Design review of a minibinder against a ryanodine receptor Ryr domain-containing protein

Target sequence: MNQNIELIAKVCHSVNKAYCESINDFSQVDWEDAPEWQVDSAINGVKYHLENDVTPEQSHESWLKQKLEEGWVYGKEKDAELKTHPCIMRYDELPKRQQAKDKLFKSVVDSFKGQQHV

Starting binder, 64 residues: MANLSRRERRRVARAWRRRLARARRRLRRLRREALANGGGDPMAAFSPEEQRMIELAQLNDRQF

The predicted pose of the binder on its target:
């Protein structure tokens, strides 16, 4: 059923990288150079959107719920030791540029849903 | 001529990432020092531009 998760994840990553560069954020490297955690995260995100018909808000809220259950709290800086993260907030509190990334991710995955079997 | 803007974009991206990497290494050191000494705001040691670079990069560190 899931015919090409890694290809979809690569496209999602490439779209995010292009969007980031449009807002002068050059932090993202090519997919081939991306760290393992980022590759795994993209693959998991693709699986999630393929298995569930959720909005970008619902996807964020799912991530948020998991992080809260793990003991993460809001912090201006990401810190795995303190379990702080700047995105520990409700979707509607995220910067619009961050919401855009979530919308783009879903849009890419959805475009591949239409190309699967009948 | 066809590759001038692409080449320039790659140079900008590499320089930006090097500056970010340096800033993030310094931030980790300052955070460890602040934890050991009972506080402080490590971000205050950075220019507004560097703070924005760090903040933008951390928004991409979300793990699903």
């Amino acid at each position: 059923m899931n015919q090409n998760i890694e290809l979809i994840a690569k496209v999602c990553h490439s779209v995010n990288k292009a969007y980031c560069e449009s807002i002068n954020d050059f932090s993202q490297v090519d997919w081939e150079d991306a760290p393992e955690w980022q590759v795994d995260s993209a693959i998991n995100g693709v699986k999630y959107h393929l298995e569930n018909d959720v909005t970008p808000e619902q996807s964020h809220e799912s991530w948020l719920k998991q992080k809260l259950e793990e003991g993460w709290v809001y912090g201006k800086e990401k810190d795995a030791e303190l379990k702080t993260h700047p995105c520990i907030m409700r979707y509607d509190e995220l910067p619009k540029r961050q919401q855009a990334k979530d919308k783009l991710f879903k849009s890419v995955v959805d475009s591949f849903k239409g190309q699967q079997h009948v | 001529m066809a590759n001038l803007s692409r080449r320039e974009r790659r140079r900008v991206a590499r320089a930006w990432r090097r500056r970010l990497a340096r800033a993030r290494r310094r931030l980790r050191r300052l955070r460890r020092e602040a934890l050991a000494n009972g506080g402080g705001d490590p971000m205050a040691a950075f220019s507004p531009e560097e703070q924005r670079m760090i903040e933008l990069a951390q928004l991409n560190d979300r793990q699903f």

The binder's first helix lay along a target loop from D25 to V29 and reached a second loop around E77. Its second helix and tail, residues 52 to 64, met a surface that included target W37, S41, H60, W63, P86, Q98 and D102. All structures and effects of sequence changes described here were inferred from computed models, not measured.

The first variant combined E55R and N60H. Binder E55 only grazed target K76, while N60 hydrogen-bonded to target N16, D25 and K101. With these changes, the predicted complex was far weaker, and no reliable pose emerged. A histidine ring may not reproduce the small amide's bonds, though the charge reversal could also have been responsible.

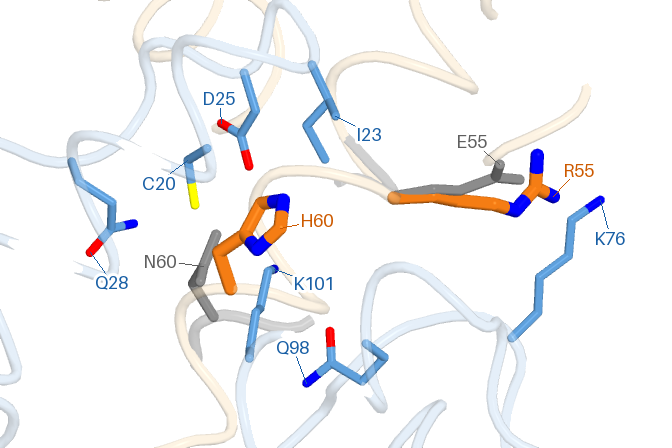
N60H and E55R overlaid on the earlier pose, with old side chains in gray, new ones in orange and target residues, including D25, Q28, K76 and K101, in blue. In every panel, a dashed line is a polar contact in that particular model; the discussion ignores those that don't recur across predictions.

Next came L59Q and Q63K. Binder L59 rested against target P86 and Q98, and Q63 against target W37. Predicted binding was far worse than for the starting design, with no dependable placement. Glutamine may have been too polar for the proline contact, but the two changes were not separated.

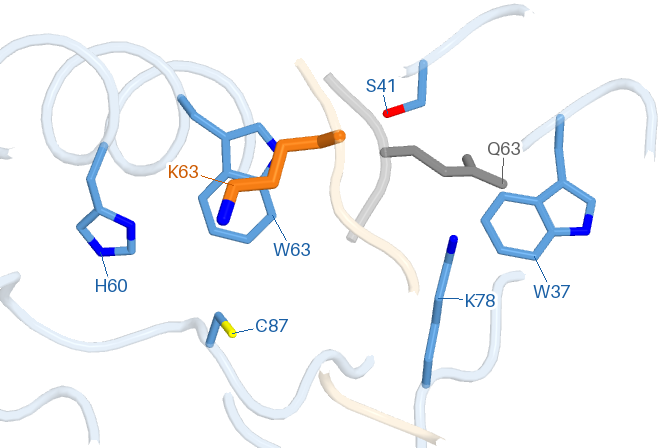
Q63K beside target W37, S41, W63 and K78.

L27R and D61L altered a leucine touching target E77 and an aspartate lying against target W37 and K78. The modelled grip loosened sharply, leaving the binder's position uncertain. Losing an acid beside a lysine was one plausible cause.

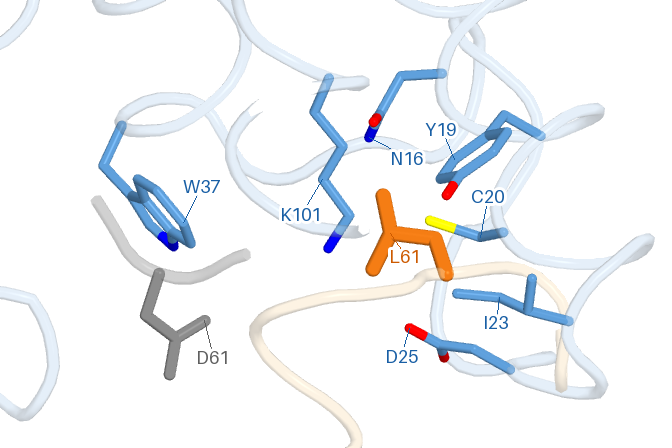
D61L superimposed on the earlier pose, with target N16, Y19, D25 and W37.

R17V and R31W replaced two arginines in the first helix. Binder R17 hydrogen-bonded to the backbone of target F26, and R31 formed salt bridges with target E77 and D79. The complex was predicted to be much weaker and had no trustworthy pose. Neither replacement offered arginine's positive charge or flexible reach, which probably suited these loops.

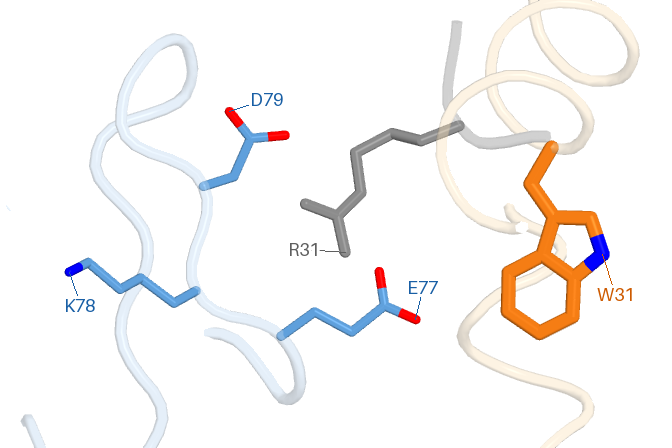
R31W placed on the earlier pose near target E77, K78 and D79.

D61L was then paired with R62I. Beside D61's contacts with target W37 and K78, binder R62 hydrogen-bonded to target H60, lay against W63, H85 and C87, and formed a salt bridge with D102. Computed binding fell far below that of the start, and the model could not settle on a pose. Two branched hydrocarbons were probably poor substitutes in so polar a network.

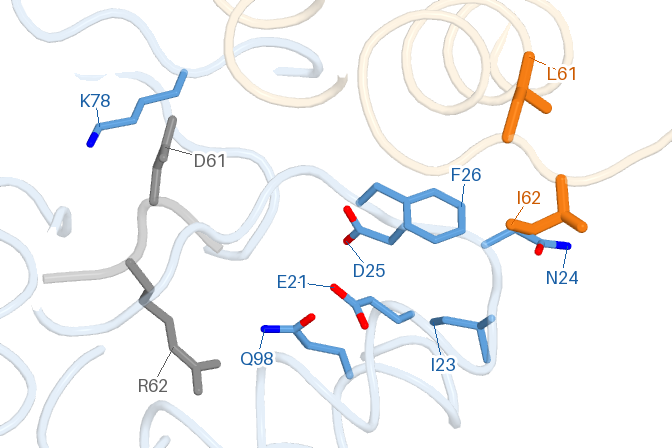
R62I and D61L mapped onto the earlier pose, with target D25, F26, K78 and Q98.

R17E and F64L changed the arginine bonded to target F26 and the terminal ring, which touched target N44, G45, Y48 and W63. The predicted hold slackened greatly, with no clear binding geometry. Glutamate cannot donate the backbone hydrogen bond, and leucine offers less flat surface, so either could have mattered.

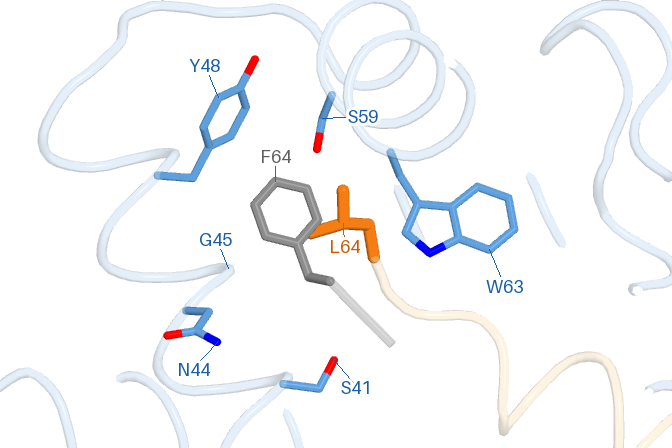
F64L overlaid on the earlier pose near target S41, G45, Y48 and W63.

L56K was tried alone, at a binder leucine resting on target D25. The modelled complex became far weaker and lost its defined pose. Although lysine might have paired with that aspartate, the result suggested that leucine's shape and uncharged surface mattered more, perhaps because target R97 was also near.

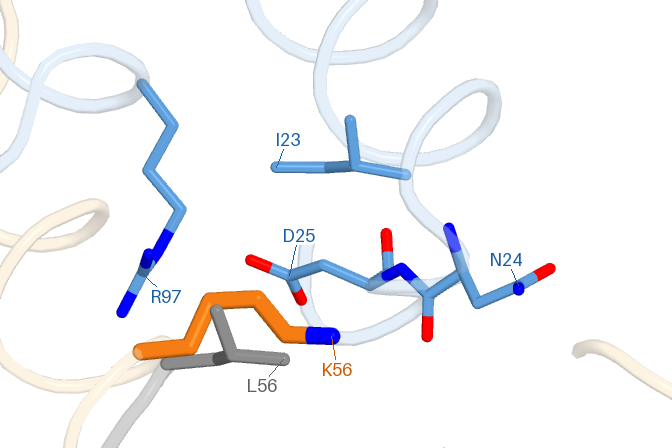
L56K set on the earlier pose beside target D25 and R97.

W16Y and L59M followed. Binder W16 covered target D25, F26 and S27, and L59 touched target P86 and Q98. Predicted binding improved, and both changes were carried forward. Y16 kept the same partners, while M59 added target C87 and P95, probably because its longer, flexible chain reached further across this nonpolar patch. Binder E55 also gained a salt bridge with target R97, and a few contacts around target E77 and D79 disappeared. Neither change could be credited alone.

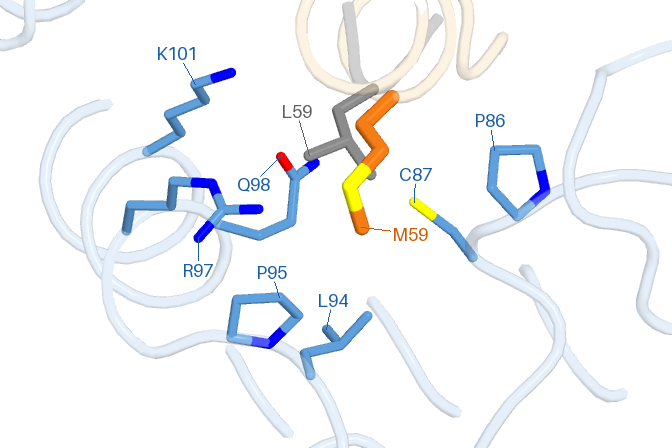
L59M among target P86, C87, P95 and Q98.

L56I and F64I altered a leucine now touching target D25 and R97 and the ring resting on target G45. The computed grip was much looser than in the best design so far. I56 kept its partners, but I64 lay against target S59 and W63, without the backbone hydrogen bond to S41. Binder R52, N60 and D61 each lost a hydrogen bond too, suggesting that the altered shapes had displaced the tail.

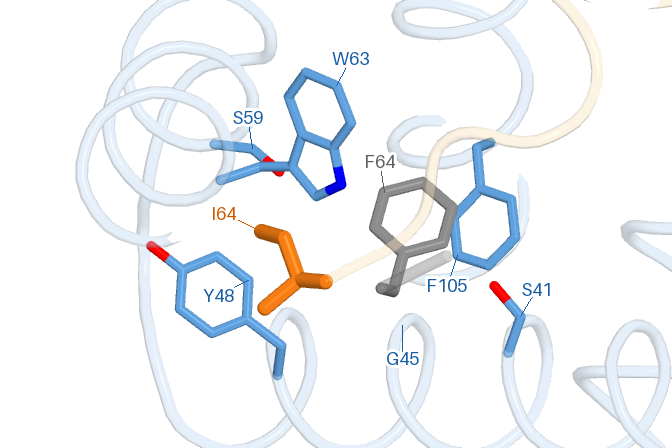
F64I with target S41, G45, S59 and W63.

L35E and Q63R changed a leucine that by then had no consistent target contact and a glutamine that touched target W37 and bonded through its backbone to target W63. The predicted complex was about as tight as before, and the changes were not kept. E35 found no steady partner, and R63 only brushed its neighbours. Both positions seemed tolerant, and a positive charge at 63 was apparently acceptable.

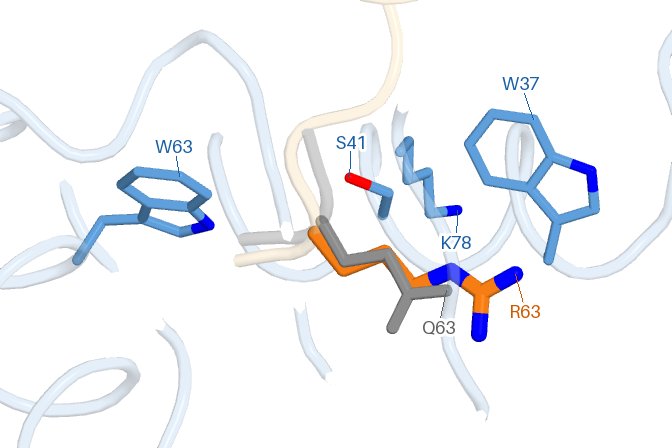
Q63R near target W37, S41, W63 and K78.

Q58E and Q63E made two glutamines acidic. Binder Q58 touched target E77 and K78 and bonded to the K78 backbone, while Q63 lay on target W37. Modelled binding was better than for the best design so far, and both were retained. E58 kept the backbone bond but rested on target P86, and E63 kept its predecessor's contacts. Extra negative charge near target K78 may have helped, although neither formed a salt bridge.

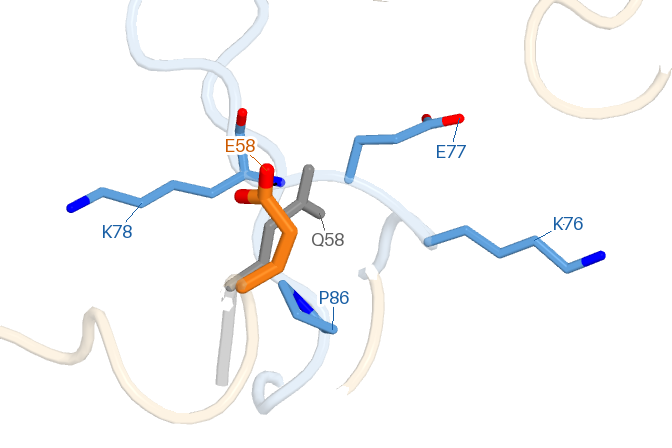
Q58E beside target K76, E77, K78 and P86.

R62D reversed the charge of the binder residue bonded to target H60 and D102. The predicted hold weakened drastically, and no credible pose remained. This single change showed the position's importance, probably because aspartate was too short to span the site and would repel target D102.

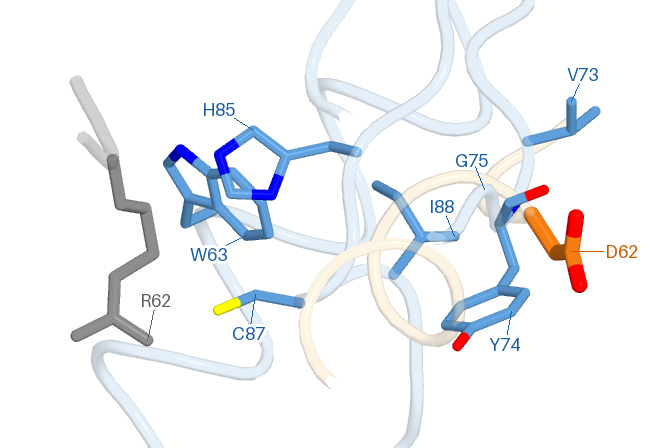
R62D superimposed on the earlier pose, with target W63, H85 and C87.

A13T and R62F altered an alanine against target F26 and that same arginine. With both introduced, the computed complex was far weaker. T13 scarcely reached F26, and F62 lay against target N16 and F105, without the bonds to H60 and D102. Binder D61 lost its backbone bonds to target K78 and H85. The tail appeared to have shifted, suggesting that bulk could not replace arginine's polar interactions.

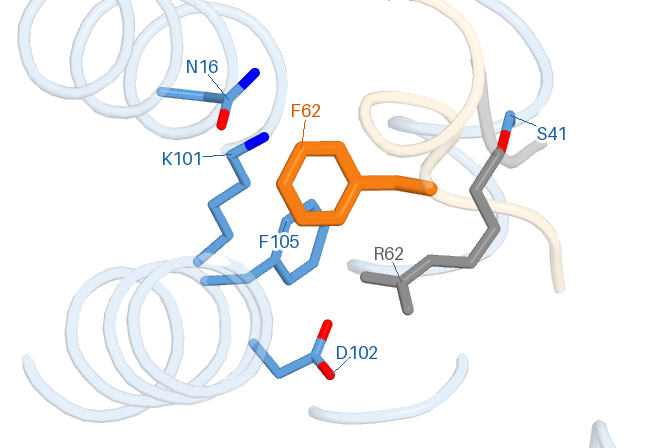
R62F near target N16, S41, D102 and F105, with the old binder laid onto the new pose.

Y16R and D61L replaced the ring over target D25, F26 and S27 and the aspartate that touched target W37 and bonded through its backbone to K78 and H85. Predicted binding was much poorer than for the best design so far, with no settled pose. Every variant containing D61L had now fared this way, which cast suspicion on it, though it was never tested alone.

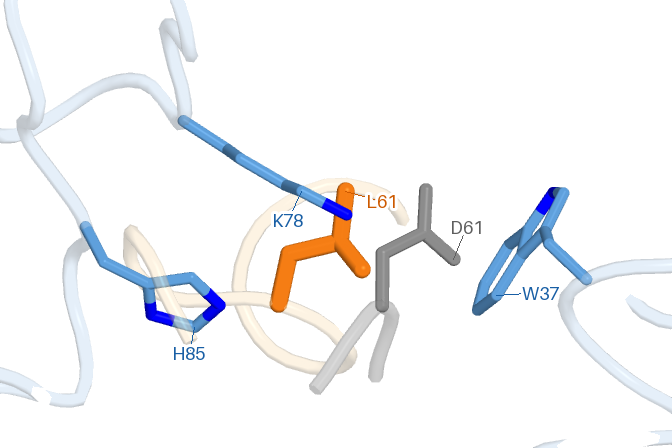
D61L placed on the earlier pose by target W37, K78 and H85.

E58Y and D61W put aromatic rings in place of two acids, one touching target P86, the other target W37, and both bonded to K78. The modelled grip loosened severely, and the binder could not be reliably placed. The rings may have crowded the K78 loop while removing favorable charge.

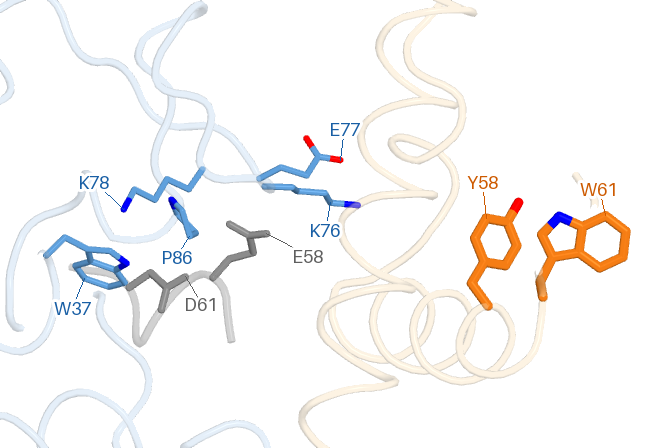
E58Y and D61W overlaid on the earlier pose near target W37, E77, K78 and P86.

E55H and L56P changed the glutamate paired with target R97 and the leucine against target D25 and R97. The predicted complex was far weaker, again without a convincing pose. Proline probably disrupted the second helix, and histidine could not be expected to keep the salt bridge.

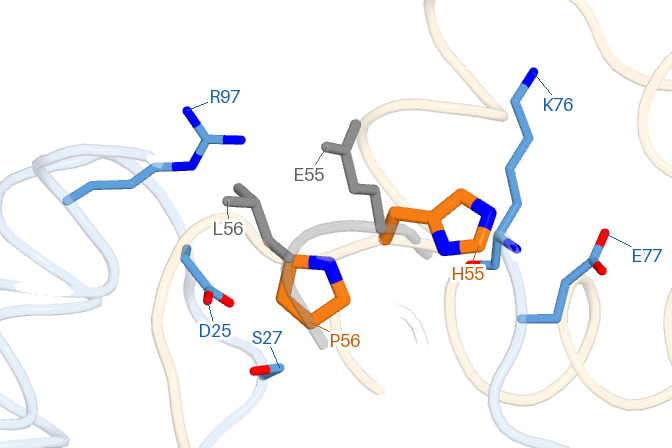
L56P and E55H mapped onto the earlier pose beside target D25, S27 and R97.

E58D shortened the acid that touched target P86 and bonded to the K78 backbone. Computed binding surpassed that of the best design so far, and the change was kept. D58 preserved both contacts, also nestled against target E77 and K78, and added a backbone hydrogen bond to target H85. With the charge unchanged, the shorter chain presumably let the binder sit closer to these loops.

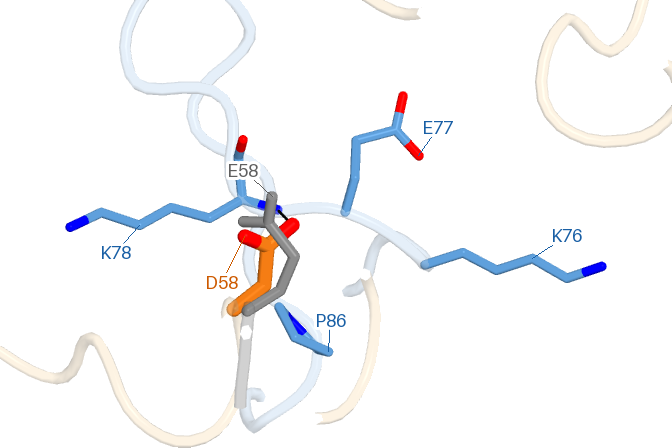
E58D among target K76, E77, K78 and P86.

D61R and E63Y replaced two acids resting on target W37, the first bonded through its backbone to target K78 and H85, the second to target W63. The predicted grip loosened. R61 lost the H85 bond and brought positive charge close to K78, a likely source of repulsion. Y63 hydrogen-bonded to K78 but left W37, and the salt bridge from binder E55 to target R97 disappeared.

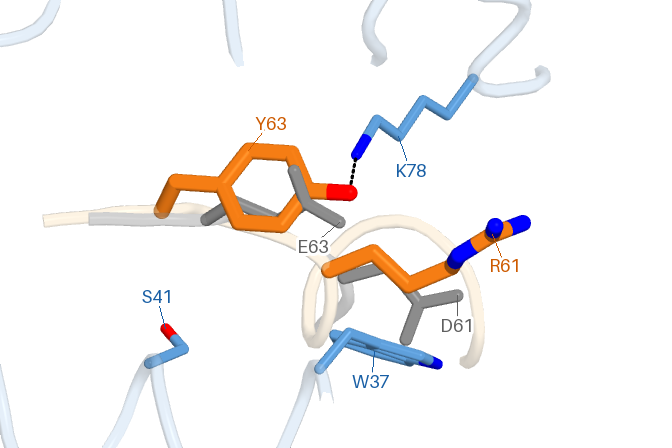
D61R and E63Y beside target W37, S41 and K78.

The best design overall carried W16Y, Q58D, L59M and Q63E. It was predicted to bind far better than the start, with a confidently modelled interface.

Final sequence: MANLSRRERRRVARAYRRRLARARRRLRRLRREALANGGGDPMAAFSPEEQRMIELADMNDREF

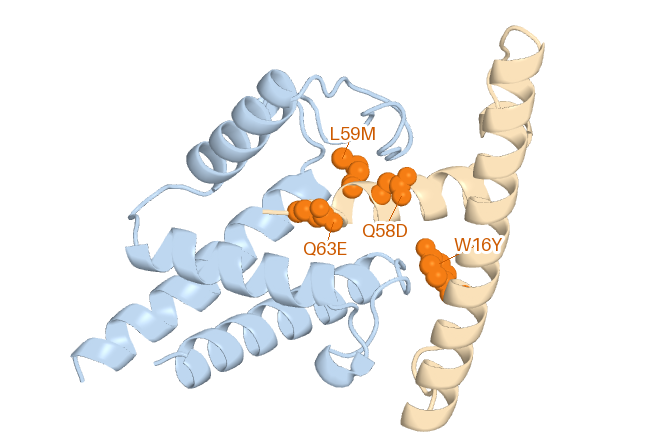
The final complex, with the target in pale blue, the binder in pale orange and the changed side chains as orange spheres.

The predictions favored a binder anchored by its second helix and tail. The clearest evidence, from single changes, supported arginine at 62 reaching target H60 and D102, leucine at 56 against target D25 and R97, and a short acid at 58 beside the target's K78 loop. Paired changes pointed less firmly to methionine at 59 over target P86, C87 and P95, asparagine at 60 for hydrogen bonding, aspartate at 61 near target K78, glutamate at 55 facing target R97, and phenylalanine at 64 by target G45. On the first helix, the favored designs kept an aromatic at 16 and arginine at 17 along the target's F26 loop, with arginine at 31 facing target E77 and D79. Positions 35 and 63 looked more forgiving, with glutamate at 63 in the best design. The models argued against lysine or proline at 56, bulky or positive residues at 61, and any of the tested replacements for R62 or F64.